The target is mouse Fgd5 (FYVE, RhoGEF and PH domain-containing protein 5). The site on it is a mostly helical surface with a glycine-rich loop at one edge, where a cluster of basic side chains lies beside a hydrophobic patch.

Target segment: RALVIAQELLSSEKAYVQMLQHLSLDFHGAVLRALENVEQEGREPLAQEELRQGLRELPAICDLHQGILESLEQRLGDCGEGQPQVADIFLAREQEFEHHAAHILQFDRYLGLLAESCLLSPRLATTVREFEQSSQGGGQSMKHRMLRVVQRLFQYQVLLTDYLNNLCPDSAEYDNTQSALTLISKVTDRANES

Starting binder, a 123-residue nanobody (VHH): QLQLVETGGGLVKPGGSLRLSCVVSGFTFSKYWMAWVRQAPGKELEWVSEISTGGSHTYYEDSVKGRFTISTDNAKNTLYLQMSSLKPEDTAVYYCARESVHYRDMYEYFDHWGQGTQVTVSS

Predicted structure:
Amino acid sequence: RALVIAQELLSSEKAYVQMLQHLSLDFHGAVLRALENVEQEGREPLAQEELRQGLRELPAICDLHQGILESLEQRLGDCGEGQPQVADIFLAREQEFEHHAAHILQFDRYLGLLAESCLLSPRLATTVREFEQSSQGGGQSMKHRMLRVVQRLFQYQVLLTDYLNNLCPDSAEYDNTQSALTLISKVTDRANES
Amino acid sequence: QLQLVETGGGLVKPGGSLRLSCVVSGFTFSKYWMAWVRQAPGKELEWVSEISTGGSHTYYEDSVKGRFTISTDNAKNTLYLQMSSLKPEDTAVYYCARESVHYRDMYEYFDHWGQGTQVTVSS
């Protein structure tokens, strides 16, 4: 039972990393190039500089989650008998996770800055529209796609809670999972207080 | 049995208001992000709004921001969409959907859907 939930954590992490790679490698680069063109056209740089700084964190967020995914693949590839040990993967990255969490929780503000910047720059608006269309007709706006970056923290809470409920309370994995939930809850509780 | 049931749709004139409701059962409502998604005739599905667990954060598509308000009543297991200043382009079937934590594909973020309720905005 715990193994099934750990496998769901792995598979959803795969999908999340694919989304982050799409955003950080394709969209992020296209937006940054479009922002350079806006500066050449004499657009207001202040809101766009803040957007640029926020978007620069996206590759680091992707690298963090790529590391999480690789560790999950290794642990669950070796675990055929239903004895998973995955909670320490999150604990080993505690400082990185907390450092990037503030930027993840700011993504709705960054999306507002993007929308304002698109009103000021037809080239940026065209770039964003083309990226949305190139990801095919899923009906997902750029705002909806970027929201997925924030959402993953809350999904970890659900998955790790379910995982914990299927572990032996006397096991080290139970204790580690409680610690991982405490870490994730601290980050998400800051968002709720805002 | 997991169920999502939308109500509150109907015919309304431009500038009018409607409140959509989605009553859920079969899962712990307060543990999931919930969304409204709509489909206009002949168009693809369009995400409209989403609300975080506990209702602490709300998110809106740009075309509805300022006009629509998403909310929950956890005691009643009910999701709401208050729609104001309705326009003909808001005409669509509106679905309530539950966010998946078990998705396998970066494009499949909702695992359960209601049957939808029709909203028609016309003079």

All structures and binding outcomes here were computed, and none came from an experiment. Residues are numbered sequentially along each chain, not by an antibody scheme. Each variant was compared with the baseline, meaning the best design up to that point.

## Variant 1: E50W

Binder Glu50, in CDR2, lay against target Leu147, formed a salt bridge with Arg148 and hydrogen-bonded to Gln151. Taken alone, the E50W variant was predicted to bind far less tightly than the starting design, which remained the baseline. The modelled pose was too uncertain to read contacts from. A reasonable guess is that an indole ring was too bulky for this spot.

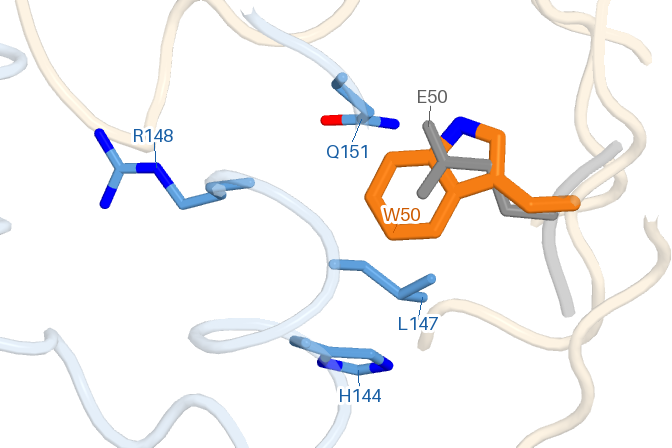
E50W, with the old side chain in gray, the new one in orange, and target His144, Leu147, Arg148 and Gln151 in blue. Throughout, dashed lines are the polar contacts of just the one model drawn; the text counts only contacts that most of the models share.

## Variant 2: S100L

Binder Ser100, in CDR3, hydrogen-bonded to target Gln155 through its backbone. According to the model, S100L likely diminished binding, and it was dropped. No reliable pose emerged. Leucine can make the same backbone bond, so the trouble may have been a larger side chain disturbing the shape of the loop.

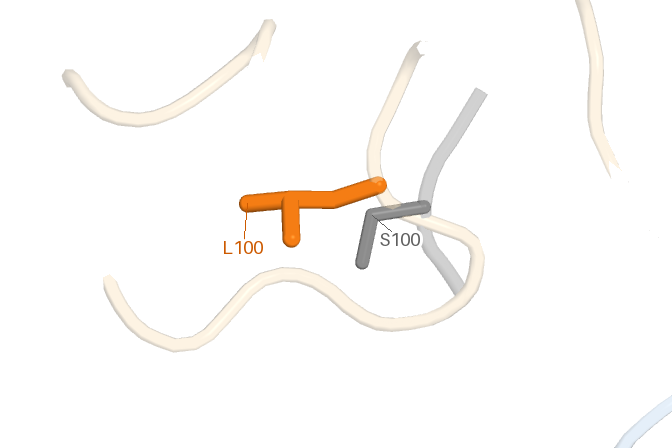
S100L, with no target residue near enough to be drawn.

## Variant 3: H57A

Binder His57, in CDR2, rested on target Ala191 and Asn192 and hydrogen-bonded to the Ala191 backbone. Following H57A, predicted binding was probably weaker, so histidine stayed.

Alanine only grazed Asn192, and the binder shifted. Its Lys31 gained a salt bridge to target Asp162, while its Glu50 lost the one to Arg148. The imidazole may have helped to position this edge of the interface.

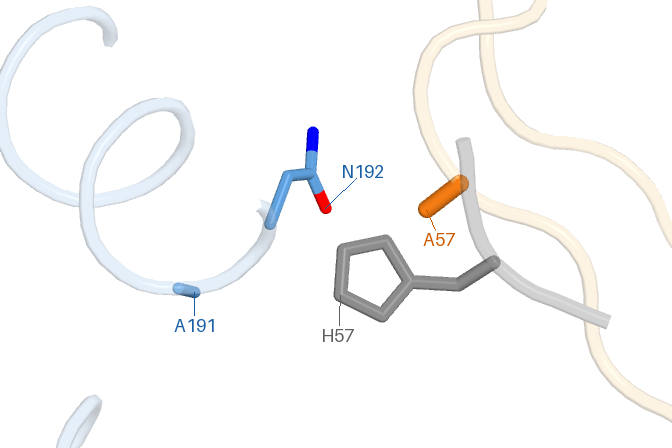
H57A beside target Ala191 and Asn192.

## Variant 4: E50S

This substitution removed the binder glutamate that met target Leu147, Arg148 and Gln151. In the prediction, the sequence containing E50S bound far more tightly, and it became the baseline.

Ser50 itself only brushed target His144. Elsewhere, binder Ser52 and His57 settled against target Phe154 and binder Lys31 paired with Asp162, although binder Trp33 lost Leu147 and Ser56 lost Asn192. Together with the tryptophan result, this suggests that a small residue at position 50 let the surrounding surface seat better. A salt bridge in a model does not prove that a side chain is helping, since burying a charge has its own cost.

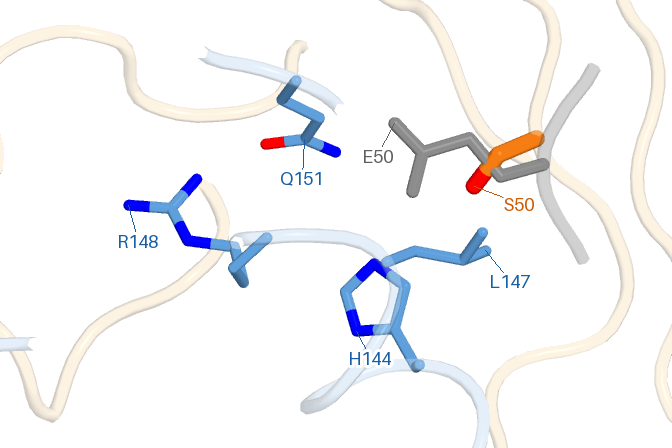
E50S with target His144, Leu147, Arg148 and Gln151.

## Variant 5: M106R

In the E50S baseline, binder Met106 in CDR3 leaned on target Met19 and His22. The modelled complex suggested that M106R loosened binding, and it was not kept.

The arginine lay against target Gln136 instead, and the pose moved, breaking the salt bridge from binder Lys31 to target Asp162. Target Arg145 and Arg148 are near this position, so repulsion between positive charges is a plausible cause.

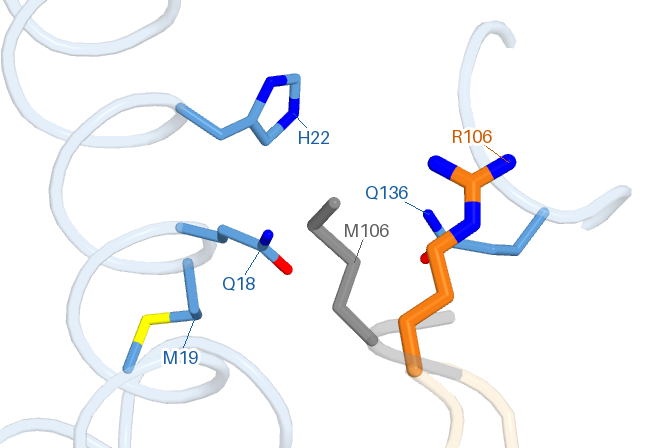
M106R with target Gln18, Met19, His22 and Gln136.

## Variant 6: M106Y

Here an aromatic ring replaced the same methionine on target Met19 and His22. Given M106Y, the variant was expected to roughly equal the baseline, which did not change.

Tyrosine contacted target Ala15, Gln18 and Met19 and hydrogen-bonded to His22. Binder Tyr32 and Thr53 picked up contacts on the hydrophobic patch, while Ser52 and His57 left it and Lys31 lost its salt bridge. A large neutral residue apparently fitted, with gains and losses that may have cancelled.

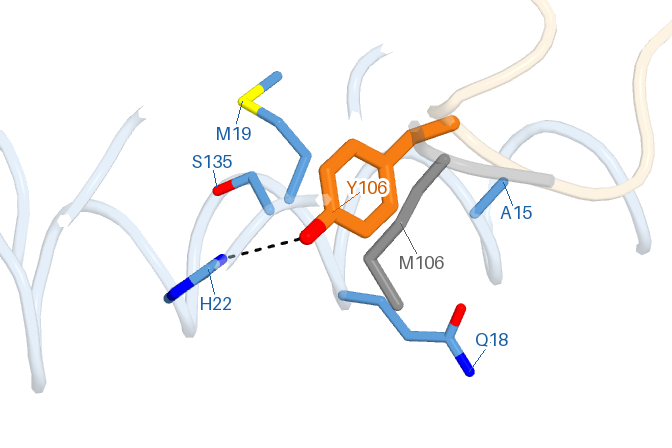
M106Y with target Ala15, Gln18, Met19, His22 and Ser135.

## Variant 7: M106E

This substitution put a negative charge where binder Met106 touched target Met19 and His22. On its own, M106E was predicted to bind more tightly than the baseline, and it was carried forward with E50S.

Glutamate lay along target Ala15, Gln18 and Met19, hydrogen-bonded to His22, and bonded to Arg148 through its own backbone. Tyrosine had made most of these contacts without benefit, so charge seems the better explanation. Beside the target's arginines, predicted binding improved from positive to neutral to negative.

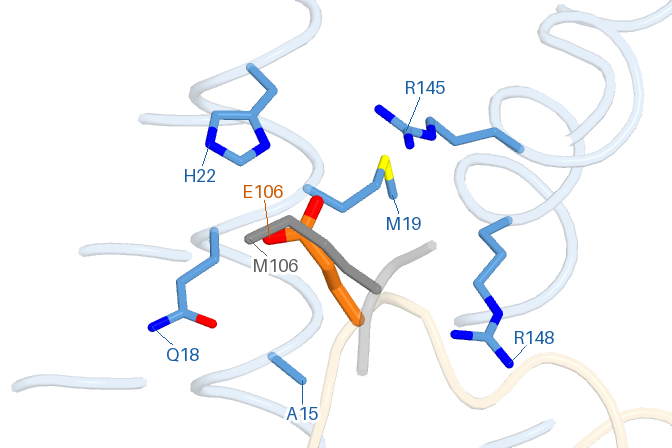
M106E with target Ala15, Gln18, Met19, His22, Arg145 and Arg148.

## Variant 8: T53A

Binder Thr53, in CDR2, now sat against target Phe154. Going by the model, T53A likely had little effect on binding, and it was set aside.

Alanine kept the Phe154 contact. Elsewhere, binder His57 gained hydrogen bonds to target Asn192 and Ser194, and binder Tyr103 lost its backbone bond to Ser12. Threonine's hydroxyl and branch did not appear essential for meeting the ring.

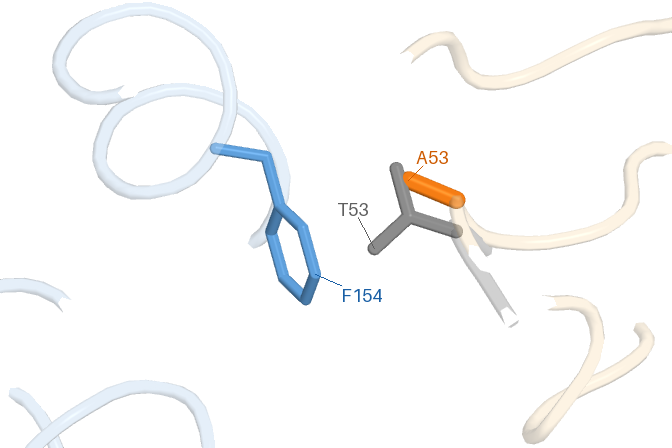
T53A next to target Phe154.

## Variant 9: E108D

Binder Glu108, in CDR3, used its backbone to hydrogen-bond to target Arg148. After E108D, the binder was computed to hold the target less tightly, so glutamate was retained.

Aspartate preserved that bond, but other CDR3 contacts changed. Binder Arg104 gained a salt bridge to target Glu8, while binder His102 lost its bond to Glu8, and Tyr103 lost its backbone bond to Ser12 and its packing on Gln155. Shortening the side chain by a methylene may have altered how the whole loop sat.

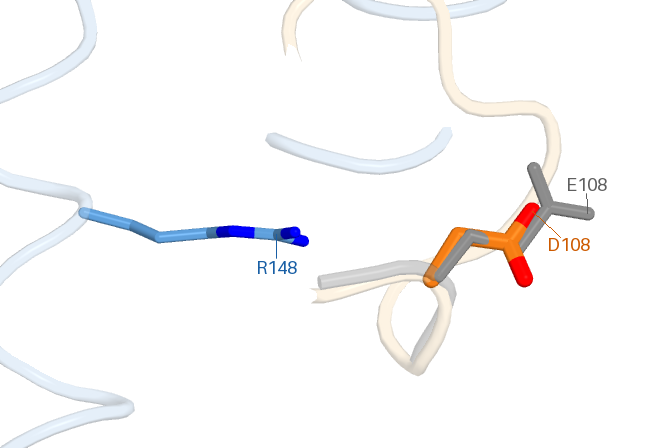
E108D next to target Arg148.

## Variant 10: T53S

This substitution trimmed a methyl group from the binder threonine resting on target Phe154. The sequence containing T53S bound slightly more tightly in the model, and it became the baseline, with E50S and M106E still in place.

Serine made only glancing contact with Phe154, and nothing else changed notably. The contacts did not explain this small gain.

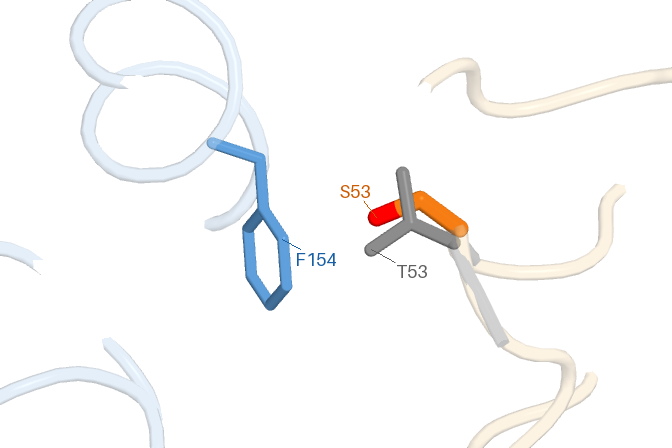
T53S next to target Phe154.

## Variant 11: K31T

In this baseline, binder Lys31 in CDR1 only skimmed target Val158 and Thr161. The modelled complex suggested that K31T left binding about the same, and lysine stayed.

Threonine lightly touched Val158, and some contacts were exchanged elsewhere. Position 31 seemed peripheral, as the salt bridge it had made in some earlier models was already absent.

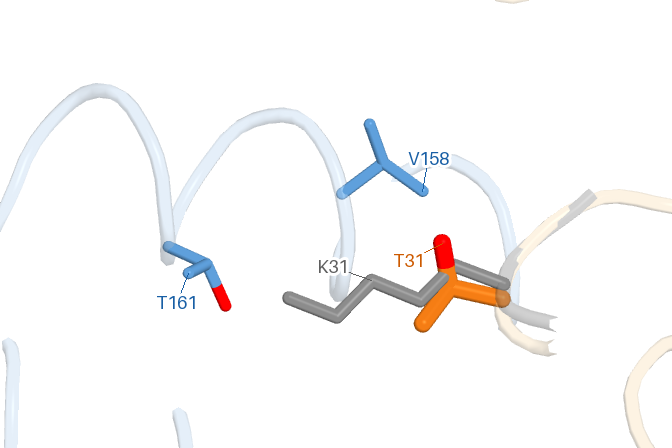
K31T with target Val158 and Thr161.

## Variant 12: Y109T

Binder Tyr109, in CDR3, spread across target Gln140, His144, Arg145 and Arg148. With Y109T, the variant was expected to bind about as well as the baseline, and it was not adopted.

Threonine touched only Arg148, to which its backbone also hydrogen-bonded. That arginine gained a salt bridge with binder Glu99 and a hydrogen bond with Ser100, while losing contacts with Tyr103 and Glu106. This rearrangement may have compensated for the missing ring.

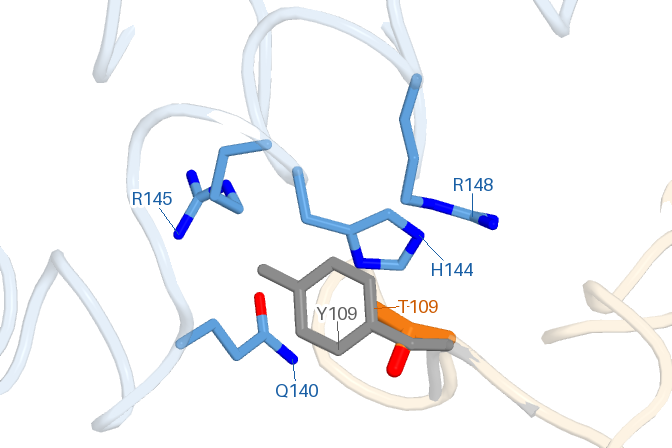
Y109T with target Gln140, His144, Arg145 and Arg148.

## Variant 13: E99M

Binder Glu99, near the start of CDR3, lay against target His144 and hydrogen-bonded to it. By itself, E99M was predicted to bind far less tightly than the baseline, and it was discarded.

The binder could not be placed with confidence, so the new contacts were unknown. Methionine has similar reach but no carboxylate, which suggests that charge or hydrogen bonding mattered on this basic stretch of the target.

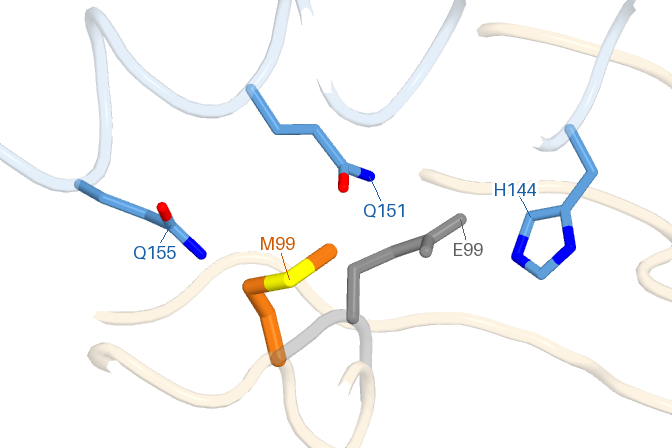
E99M with target His144, Gln151 and Gln155.

## Variant 14: Y103N

Binder Tyr103, in CDR3, nestled among target Ser12, Ala15, Arg148 and Gln155. It hydrogen-bonded to Arg152 and Gln155, and its backbone bonded to that of Ser12. By the model's account, Y103N likely diminished binding by a large margin, and tyrosine was kept.

Asparagine still touched Ser12 and hydrogen-bonded to Arg148 and Gln155, but it missed Ala15 and Arg152. Binder Val101 also lost target Leu159, and His102 lost Glu8. The ring probably filled a space between helices and steadied its neighbours in a way that a short amide could not.

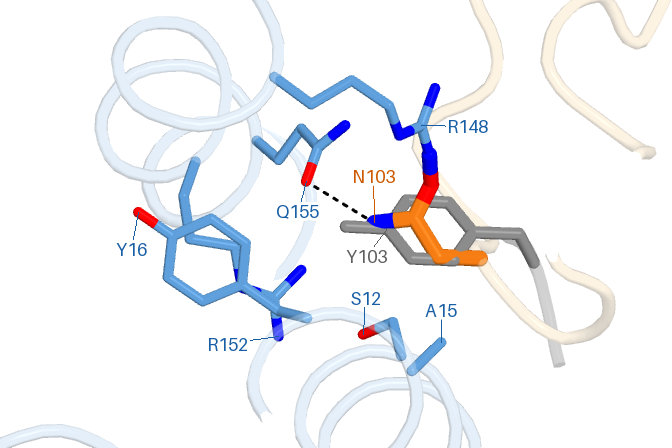
Y103N with target Ser12, Ala15, Tyr16, Arg148, Arg152 and Gln155.

## The best design and what the target wants

The best design combined E50S, T53S and M106E. It was predicted to bind far better than the start, with a confidently modelled interface.

Its sequence: QLQLVETGGGLVKPGGSLRLSCVVSGFTFSKYWMAWVRQAPGKELEWVSSISSGGSHTYYEDSVKGRFTISTDNAKNTLYLQMSSLKPEDTAVYYCARESVHYRDEYEYFDHWGQGTQVTVSS

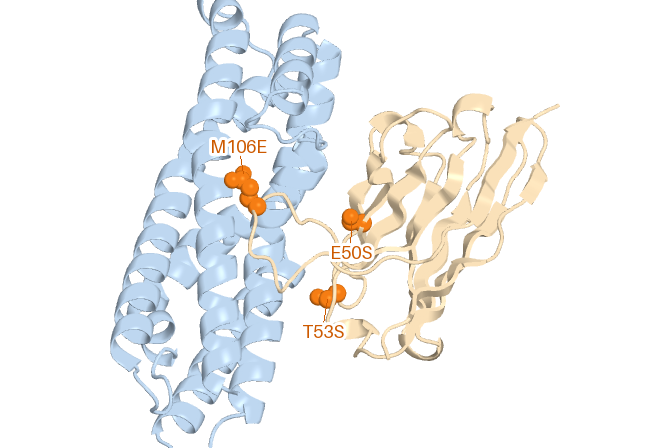
The whole final complex, with the target in pale blue, the binder in pale orange, and the E50S, T53S and M106E side chains as orange spheres.

The predictions favored a CDR3 that brings acidic side chains and an aromatic anchor to the target's basic surface. Binder Glu99 met target His144, and Glu106 bonded to His22 and, in the final model, formed a salt bridge with Arg145. Binder Tyr103 bridged the helices, with Val101 nearby on target Val158 and Leu159. Outside CDR3, binder Trp33 covered target Leu147, Val150, Gln151 and Phe154, and framework Trp47 and Asp62 engaged Lys143. These three residues and Val101 were never varied, so their importance is inferred from contacts alone.

In CDR2, the models preferred serine, strongly at position 50 and slightly at 53, and probably favored keeping His57. Binder positions 31 and 109 tolerated threonine. The changes to avoid, on these predictions, were added bulk at 50 or 100, a positive charge at 106, a shorter acid at 108, and loss of the carboxylate at 99 or the ring at 103.